# DUF2384 domain-containing protein: how edits to an antibody Fv change its predicted binding

The target is a DUF2384 domain-containing protein from the Terrabacteria group.

Target sequence: MPGTTTLSEHIRSLMIAFGISPHELAQVLQTSDRTVLRWLADDTYPQHETRKMLDELDALVHRLHTSFDPPEAAEAWLRSESGYFGGLRPMDALLRGRVDAVNSALEALDSVVFV

Starting antibody Fv, heavy and light chains: VH: EVQLVQSGAEVKKPGASVKVSCKASGYTFTEYMIYWVRQAPGQGLEWIGEIYPGEAEANFNEKFKSRATLTVDTSTSTAYLELSSLRSEDTAVYYCARYEHQAYWGQGTLVTVSS VL: DIQMTQSPSSLSASVGDRVTITCKASQNINIVLAWFQQKPGKAPKGLIRSANLLYSGVPSRFSGSGSGTDFTLTISSLQPEDFATYYCQQLYRLPFTFGQGTKVEIK

Computed backbone of the complex, before any changes:
Amino acid sequence: MPGTTTLSEHIRSLMIAFGISPHELAQVLQTSDRTVLRWLADDTYPQHETRKMLDELDALVHRLHTSFDPPEAAEAWLRSESGYFGGLRPMDALLRGRVDAVNSALEALDSVVFV
Amino acid sequence: EVQLVQSGAEVKKPGASVKVSCKASGYTFTEYMIYWVRQAPGQGLEWIGEIYPGEAEANFNEKFKSRATLTVDTSTSTAYLELSSLRSEDTAVYYCARYEHQAYWGQGTLVTVSS
Amino acid sequence: DIQMTQSPSSLSASVGDRVTITCKASQNINIVLAWFQQKPGKAPKGLIRSANLLYSGVPSRFSGSGSGTDFTLTISSLQPEDFATYYCQQLYRLPFTFGQGTKVEIK
Repeated sequence: MPGTTTLSEHIRSLMIAFGISPHELAQVLQTSDRTVLRWLADDTYPQHETRKMLDELDALVHRLHTSFDPPEAAEAWLRSESGYFGGLRPMDALLRGRVDAVNSALEALDSVVFV
Repeated sequence: EVQLVQSGAEVKKPGASVKVSCKASGYTFTEYMIYWVRQAPGQGLEWIGEIYPGEAEANFNEKFKSRATLTVDTSTSTAYLELSSLRSEDTAVYYCARYEHQAYWGQGTLVTVSS
Repeated sequence: DIQMTQSPSSLSASVGDRVTITCKASQNINIVLAWFQQKPGKAPKGLIRSANLLYSGVPSRFSGSGSGTDFTLTISSLQPEDFATYYCQQLYRLPFTFGQGTKVEIK
């Protein structure tokens, strides 16, 4: 079989990259645990909106990889309380389906000149 | 504190079945995948399968699919692996594990299959 | 099945040495690779997820790198507690196969 990434492979890649469970991924994607499990079984094909969200999460993984050095800093940033998020974590915004807010926070961070 | 506590060692004859338990505590049992892994004496690690307790959905290594059953009891936060038609090569330490953001492993259960 | 091949199978090293272990996948697994440490008679311990992200509590002398098919675990300055067997595992495609292990022994 060619090396084409299946939906289940894509979903597992995201769960591993963010260190999250199927339940947490369901929160990020604004869907149910059962729907995520169907995707993990390659049982159903996602709607266009879901594929778009998956692409946005892929872009976020890449963005985190390029915005932080060492890689552990991205993980720490995601899981640390932030003034930008009113004392919540970037991960909390992600779990509420707010990938856009996490991207905005990264944009603000990248715009600041550091000494 | 997250803990996975497994049942005690078992001695079985060829052709029998064994059921290993894995009691979880310190987290929401239904929200995280449980992996099952075994290790024959002096050998490496071998992935058996996984179960999502919230939906009782399991996936297996095809090698074990005809003989392995994964179940959960959510009222006791306990996962079970049952392996039937035991052979001597099934002698191994059997582990349950959970590893998303953090990694947690049970202490292992030795299953010995001998005549 | 995706085959995971570790090298070397074993190595001898002294405290303070830099140790490098490799893991090669038979096909592209992106970054969906974990590393585990196992001491005799004990359950495995998670070291790294996503090829390069340390699990909490893992010392900074451990690091991981790679993507696609070629992955590396590095211990920058080996400590007495690091003598163990190390396994990689791909979590990309069922079944989630492990490498055969690399035993790190005291020289």

The structures are computed models, and whether an edit raised, lowered or preserved binding was also judged by computation, not measured. Residues are numbered sequentially along each chain.

## Heavy E31V

This design replaced a charged CDR-H1 residue with a small nonpolar one. E31V was predicted to leave binding about the same, so the parent sequence stayed as it was. Heavy E31 packed on target H23, and its backbone hydrogen-bonded to target S21. V31 kept both contacts. The likely reason for the tie is that the backbone bond did not depend on the glutamate's charge.

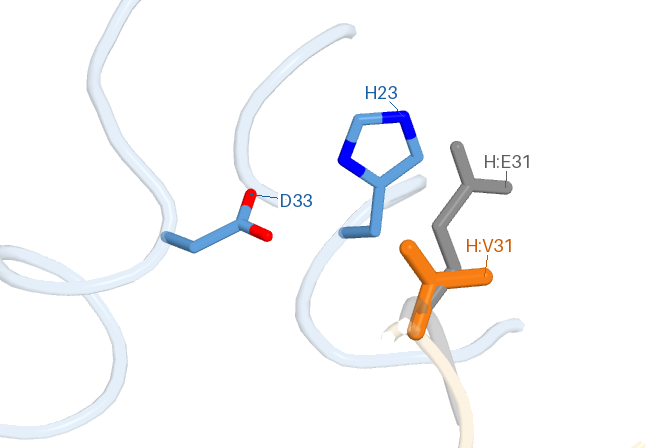
Heavy E31V, with the old side chain in gray, the new one in orange and target residues H23 and D33 in blue. Each close-up shows one of several predicted models, with close polar atoms joined by dashes; the text follows the consensus of the predictions, so the two can differ.

## Light L91D + light Y92F

Both edits fell in CDR-L3. Together they were predicted to impair binding severely, and neither was kept. In the parent sequence, light L91 packed on target I16, while light Y92 hydrogen-bonded to target T5 and packed on target E9. The model gave no dependable placement for the double variant, so its new contacts cannot be read. One plausible problem is L91D, which would set a negative charge against nonpolar I16.

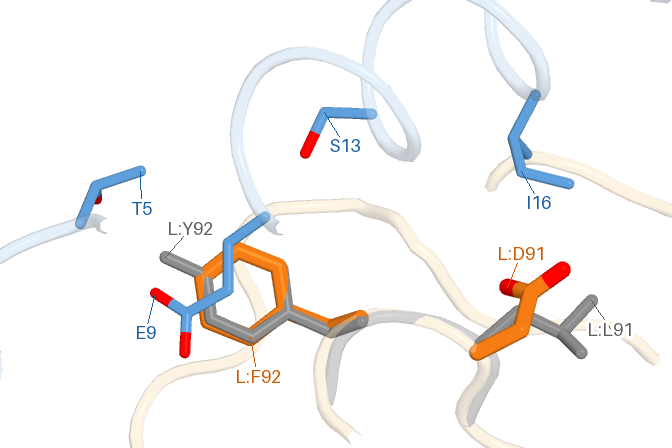
Light L91D and Y92F laid onto the earlier design's pose, with target residues T5, E9, S13 and I16.

## Light Y92F

Here Y92F was made alone, removing only the tyrosine's hydroxyl. It was predicted to improve binding and became part of the parent sequence. The hydrogen bond to target T5 disappeared, but F92 packed on both T5 and E9. The ring probably contributed more here than the hydroxyl did. Since Y92F was favorable alone, the failure of the previous pair points to L91D, at least in that combination.

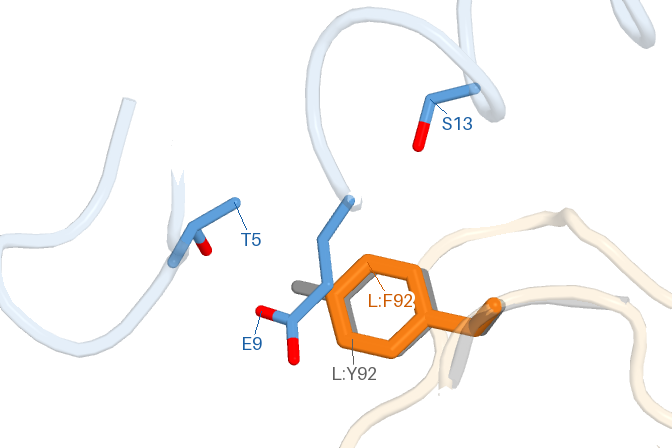
Light Y92F beside target residues T5, E9 and S13.

## Heavy Y52R

This CDR-H2 edit exchanged an aromatic side chain for a long, positively charged one. Y52R was predicted to impair binding severely, and the parent sequence was retained. Heavy Y52 had packed on target P22, D33 and L37 and hydrogen-bonded to D33. With R52, the model no longer settled on a reliable pose. An arginine might seem suited to acidic D33, but it lacks the aromatic ring that lay against P22 and L37, which may be why it failed.

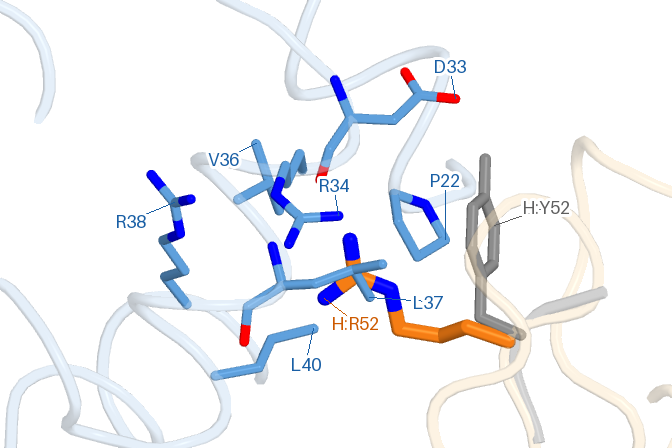
Heavy Y52R laid onto the earlier design's pose, near target residues P22, D33, R34, V36, L37, R38 and L40.

## Heavy H101Y + light I31S

One edit was in CDR-H3, the other in CDR-L1. The pair was predicted to improve binding, and both entered the parent sequence. Heavy H101 had hydrogen-bonded to target E75 and R79; Y101 gave up those side-chain bonds but packed on G19, E75 and R79, and kept the backbone-to-backbone bond with G19. Light I31 had only grazed target H65, and S31 made no lasting contact. The larger aromatic surface of Y101 may have helped, but the two edits were not separated, so neither can claim the gain.

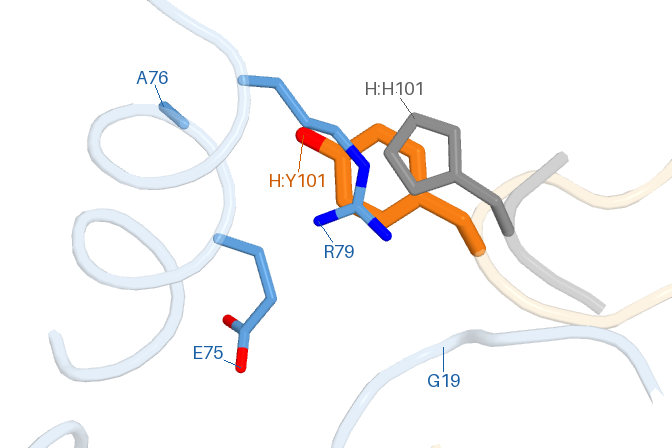
Heavy H101Y beside target residues G19, E75, A76 and R79.

## Heavy E31K + heavy Y32G

These neighboring CDR-H1 edits reversed a charge and removed a side chain. Together they were predicted to impair binding severely, and both were dropped. K31 still met target H23 but lost the backbone hydrogen bond to target S21. G32 lost the packing that Y32 had made on S21. Farther away, heavy Y101 lost its backbone bond with target G19, and heavy E100 no longer packed on I20. Glycine's lack of a side chain may have contributed, though the shares of the two edits remain unknown.

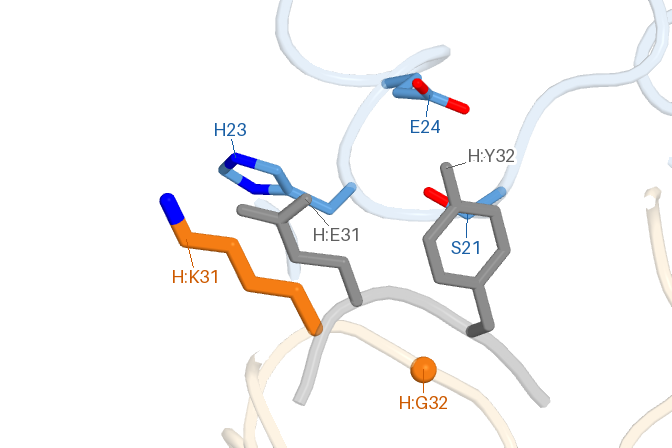
Heavy E31K and Y32G near target residues S21, H23 and E24.

## Heavy Y99L

This edit replaced an aromatic CDR-H3 residue with a smaller nonpolar one. Y99L was predicted to improve binding and joined the parent sequence. Neither Y99 nor L99 held a steady contact with the target. Elsewhere, heavy E100 gained packing on target S21, and light F92 again packed on T5. Any benefit was therefore probably indirect, and the contacts do not show how it arose.

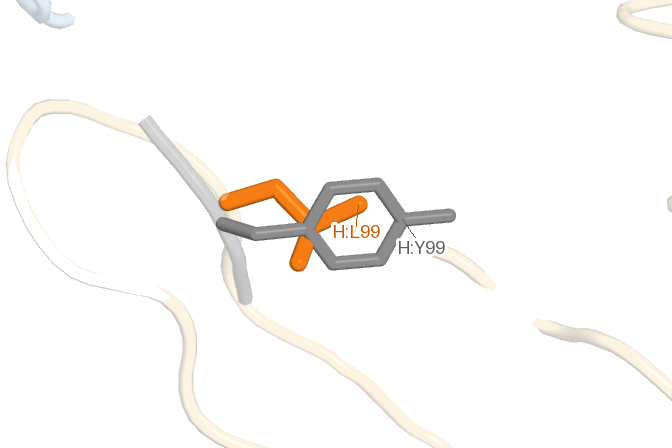
Heavy Y99L, with no target residue close enough to be drawn.

## Heavy Y32R

At this CDR-H1 position, tyrosine gave way to arginine. Y32R was predicted to preserve binding at about the same level, so the parent sequence did not change. Y32 had packed on target S21; R32 instead formed a salt bridge with target E24. The new charge pairing probably offset the lost packing. Position 32 therefore tolerated a different kind of contact, whereas glycine, tested alongside E31K, had offered none.

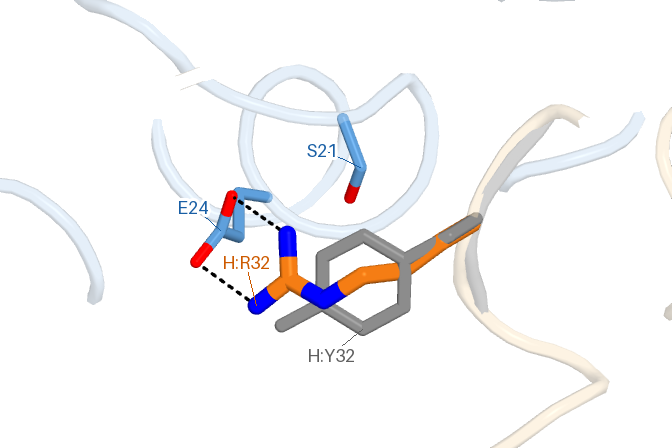
Heavy Y32R beside target residues S21 and E24.

## Heavy Y52I

This design returned to CDR-H2, now with a nonpolar side chain in place of Y52. Y52I was predicted to impair binding severely and was not carried forward. I52 still packed on target P22 and L37, but its contacts with D33, including the hydrogen bond, were gone. Light V32 and S50 also lost their packing on target I16. Isoleucine has neither an aromatic ring nor a polar group, so nonpolar packing alone was probably insufficient here.

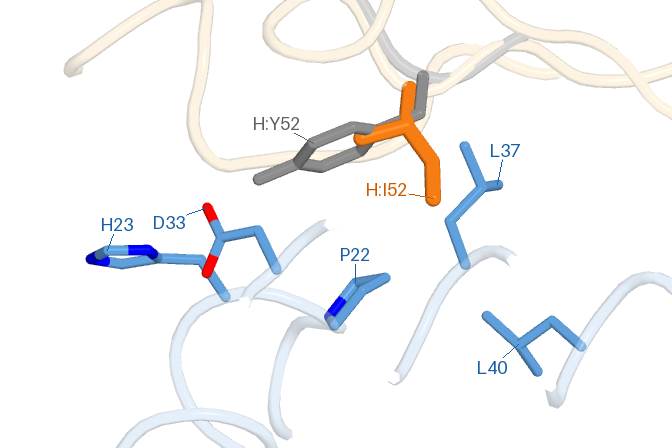
Heavy Y52I near target residues P22, H23, D33, L37 and L40.

## Light L53G + light R93Q

One edit stripped a side chain from CDR-L2; the other removed a charge from CDR-L3. The combination was predicted to impair binding severely, leaving the parent sequence in place. Light L53 had packed on target A17, H65, P71 and E72, while G53 only brushed E72. Light R93 had made a salt bridge with target E9, which Q93 replaced with a hydrogen bond. The lost nonpolar surface at position 53 is a likely contributor, but this pair cannot divide the blame.

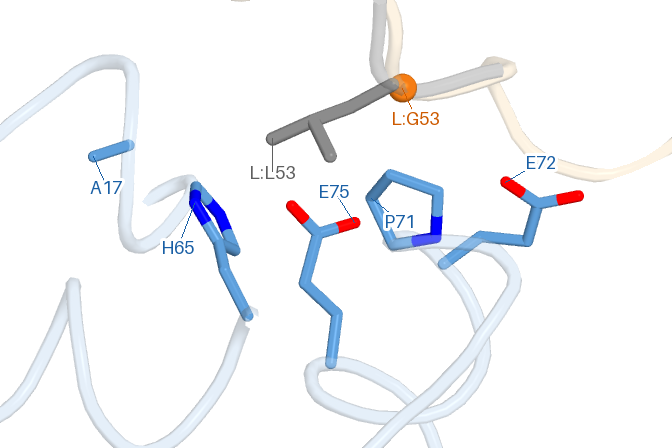
Light L53G near target residues A17, H65, P71, E72 and E75.

## Heavy E31D + heavy E100L

The first edit shortened an acidic side chain, and the second replaced one with a nonpolar residue. Together they were predicted to impair binding, and neither was adopted. D31 kept the contacts with target S21 and H23 but placed its negative charge near target D33, a possible source of repulsion. L100 packed on I20 and S21, just as E100 had. Light V32 and S50 lost packing on target I16. The contacts do not settle which edit was responsible.

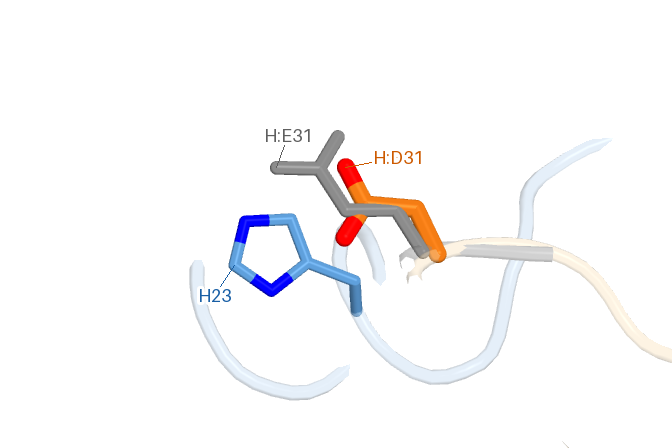
Heavy E31D beside target residue H23.

## Light F92M

This CDR-L3 edit exchanged an aromatic side chain for a flexible nonpolar one. F92M was predicted to make little difference to binding, so F92 stayed. M92 kept the packing on target E9 but lost the contact with T5. Both side chains are sizeable and nonpolar, which may explain the near tie.

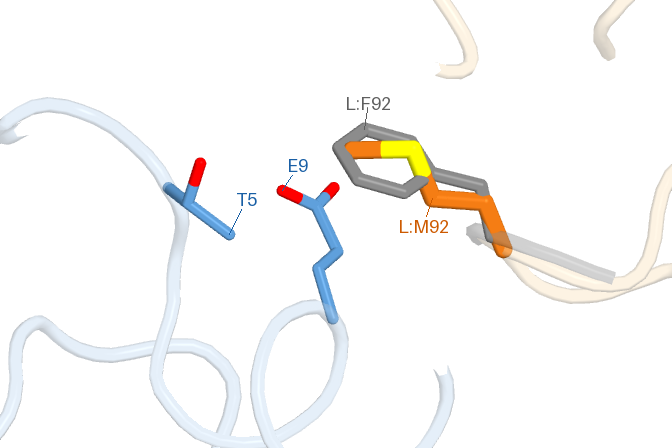
Light F92M beside target residues T5 and E9.

## Heavy E100Q + heavy Y101I

Both edits were in CDR-H3. The pair was predicted to impair binding, and the parent sequence remained unchanged. Q100 gained hydrogen bonds to target E24 and to the backbone of G19. I101 still packed on G19, E75 and R79 but lost the backbone-to-backbone bond with G19. The loss of Y101's aromatic ring may have outweighed the new polar contacts, although the edits were not tested apart.

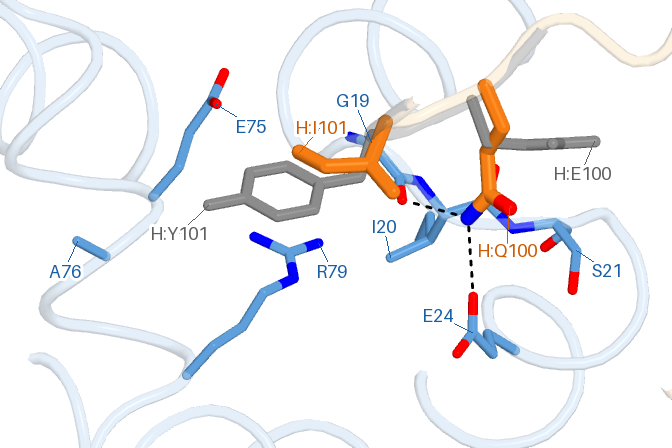
Heavy E100Q and Y101I near target residues G19, I20, S21, E24, E75, A76 and R79.

## Light R93Y

Here R93 was changed by itself, from a positive side chain to an aromatic one. R93Y was predicted to impair binding severely and was rejected. Y93 packed on target E9 but could not replace the salt bridge, and light S50 lost its packing on I16. A positive charge facing acidic E9 probably matters at this position.

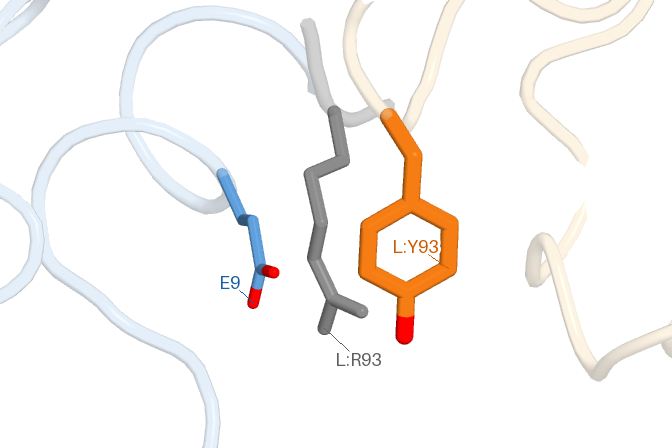
Light R93Y beside target residue E9.

## Heavy L99F

This edit put an aromatic ring back at position 99 of CDR-H3. L99F was predicted to leave binding nearly unchanged, and L99 was retained. Neither side chain held a steady target contact, so the interface offers no direct explanation for the result.

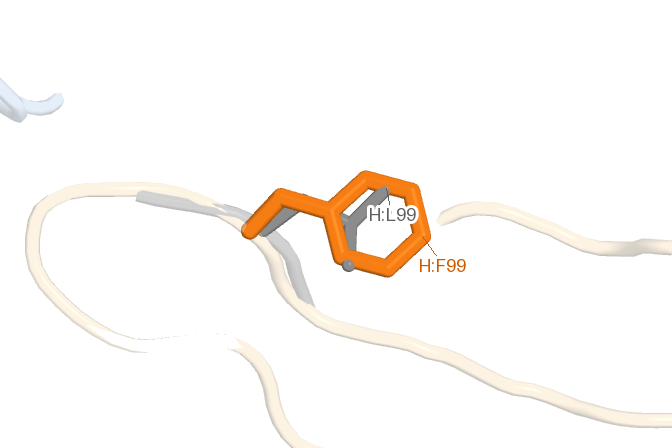
Heavy L99F, with no target residue close enough to be drawn.

## Heavy E55Q

In CDR-H2, glutamate was replaced by its uncharged counterpart. E55Q was predicted to keep binding about level, so E55 remained. Its salt bridge with target R34 became a hydrogen bond, and packing on L37 persisted. Retaining a polar link to R34 may have been enough.

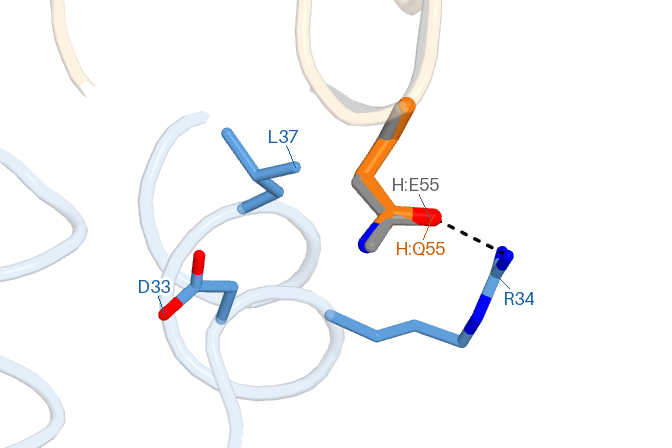
Heavy E55Q near target residues D33, R34 and L37.

## The final sequence

The best design carried light Y92F, heavy H101Y, light I31S and heavy Y99L. Its predicted binding was far better than that of the starting Fv.

Final antibody Fv, heavy and light chains: VH: EVQLVQSGAEVKKPGASVKVSCKASGYTFTEYMIYWVRQAPGQGLEWIGEIYPGEAEANFNEKFKSRATLTVDTSTSTAYLELSSLRSEDTAVYYCARLEYQAYWGQGTLVTVSS VL: DIQMTQSPSSLSASVGDRVTITCKASQNINSVLAWFQQKPGKAPKGLIRSANLLYSGVPSRFSGSGSGTDFTLTISSLQPEDFATYYCQQLFRLPFTFGQGTKVEIK

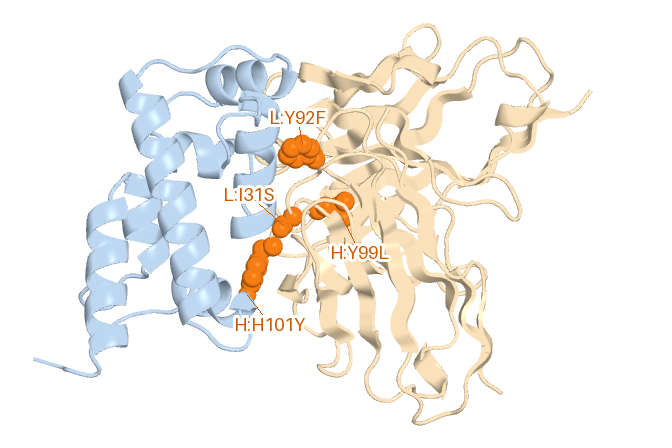
The whole final complex, with the target in pale blue, the binder in pale orange and the side chains that differ from the start as orange spheres.

## What this target wants from a binder

The predictions most clearly favor keeping heavy Y52, which combines an aromatic ring with a hydrogen bond to target D33. Neither arginine nor isoleucine was an adequate substitute. They also favor a positive charge at light R93 facing E9: tyrosine failed alone, and glutamine failed alongside L53G.

Light L91 and L53 appear to suit nonpolar side chains, against I16 and around A17, H65 and P71 respectively. An acid at 91 and a glycine at 53 are best avoided, though both were tested only in pairs. At light 92, phenylalanine was favored over tyrosine, and methionine was about as good.

Tyrosine at heavy 101 looks favorable beside G19, E75 and R79, but both tests there included another edit. Other positions were more forgiving: valine at heavy 31, arginine at heavy 32 and glutamine at heavy 55 each roughly held predicted binding. At heavy 99, leucine was favored over tyrosine and phenylalanine did about as well as leucine, for reasons the contacts do not reveal.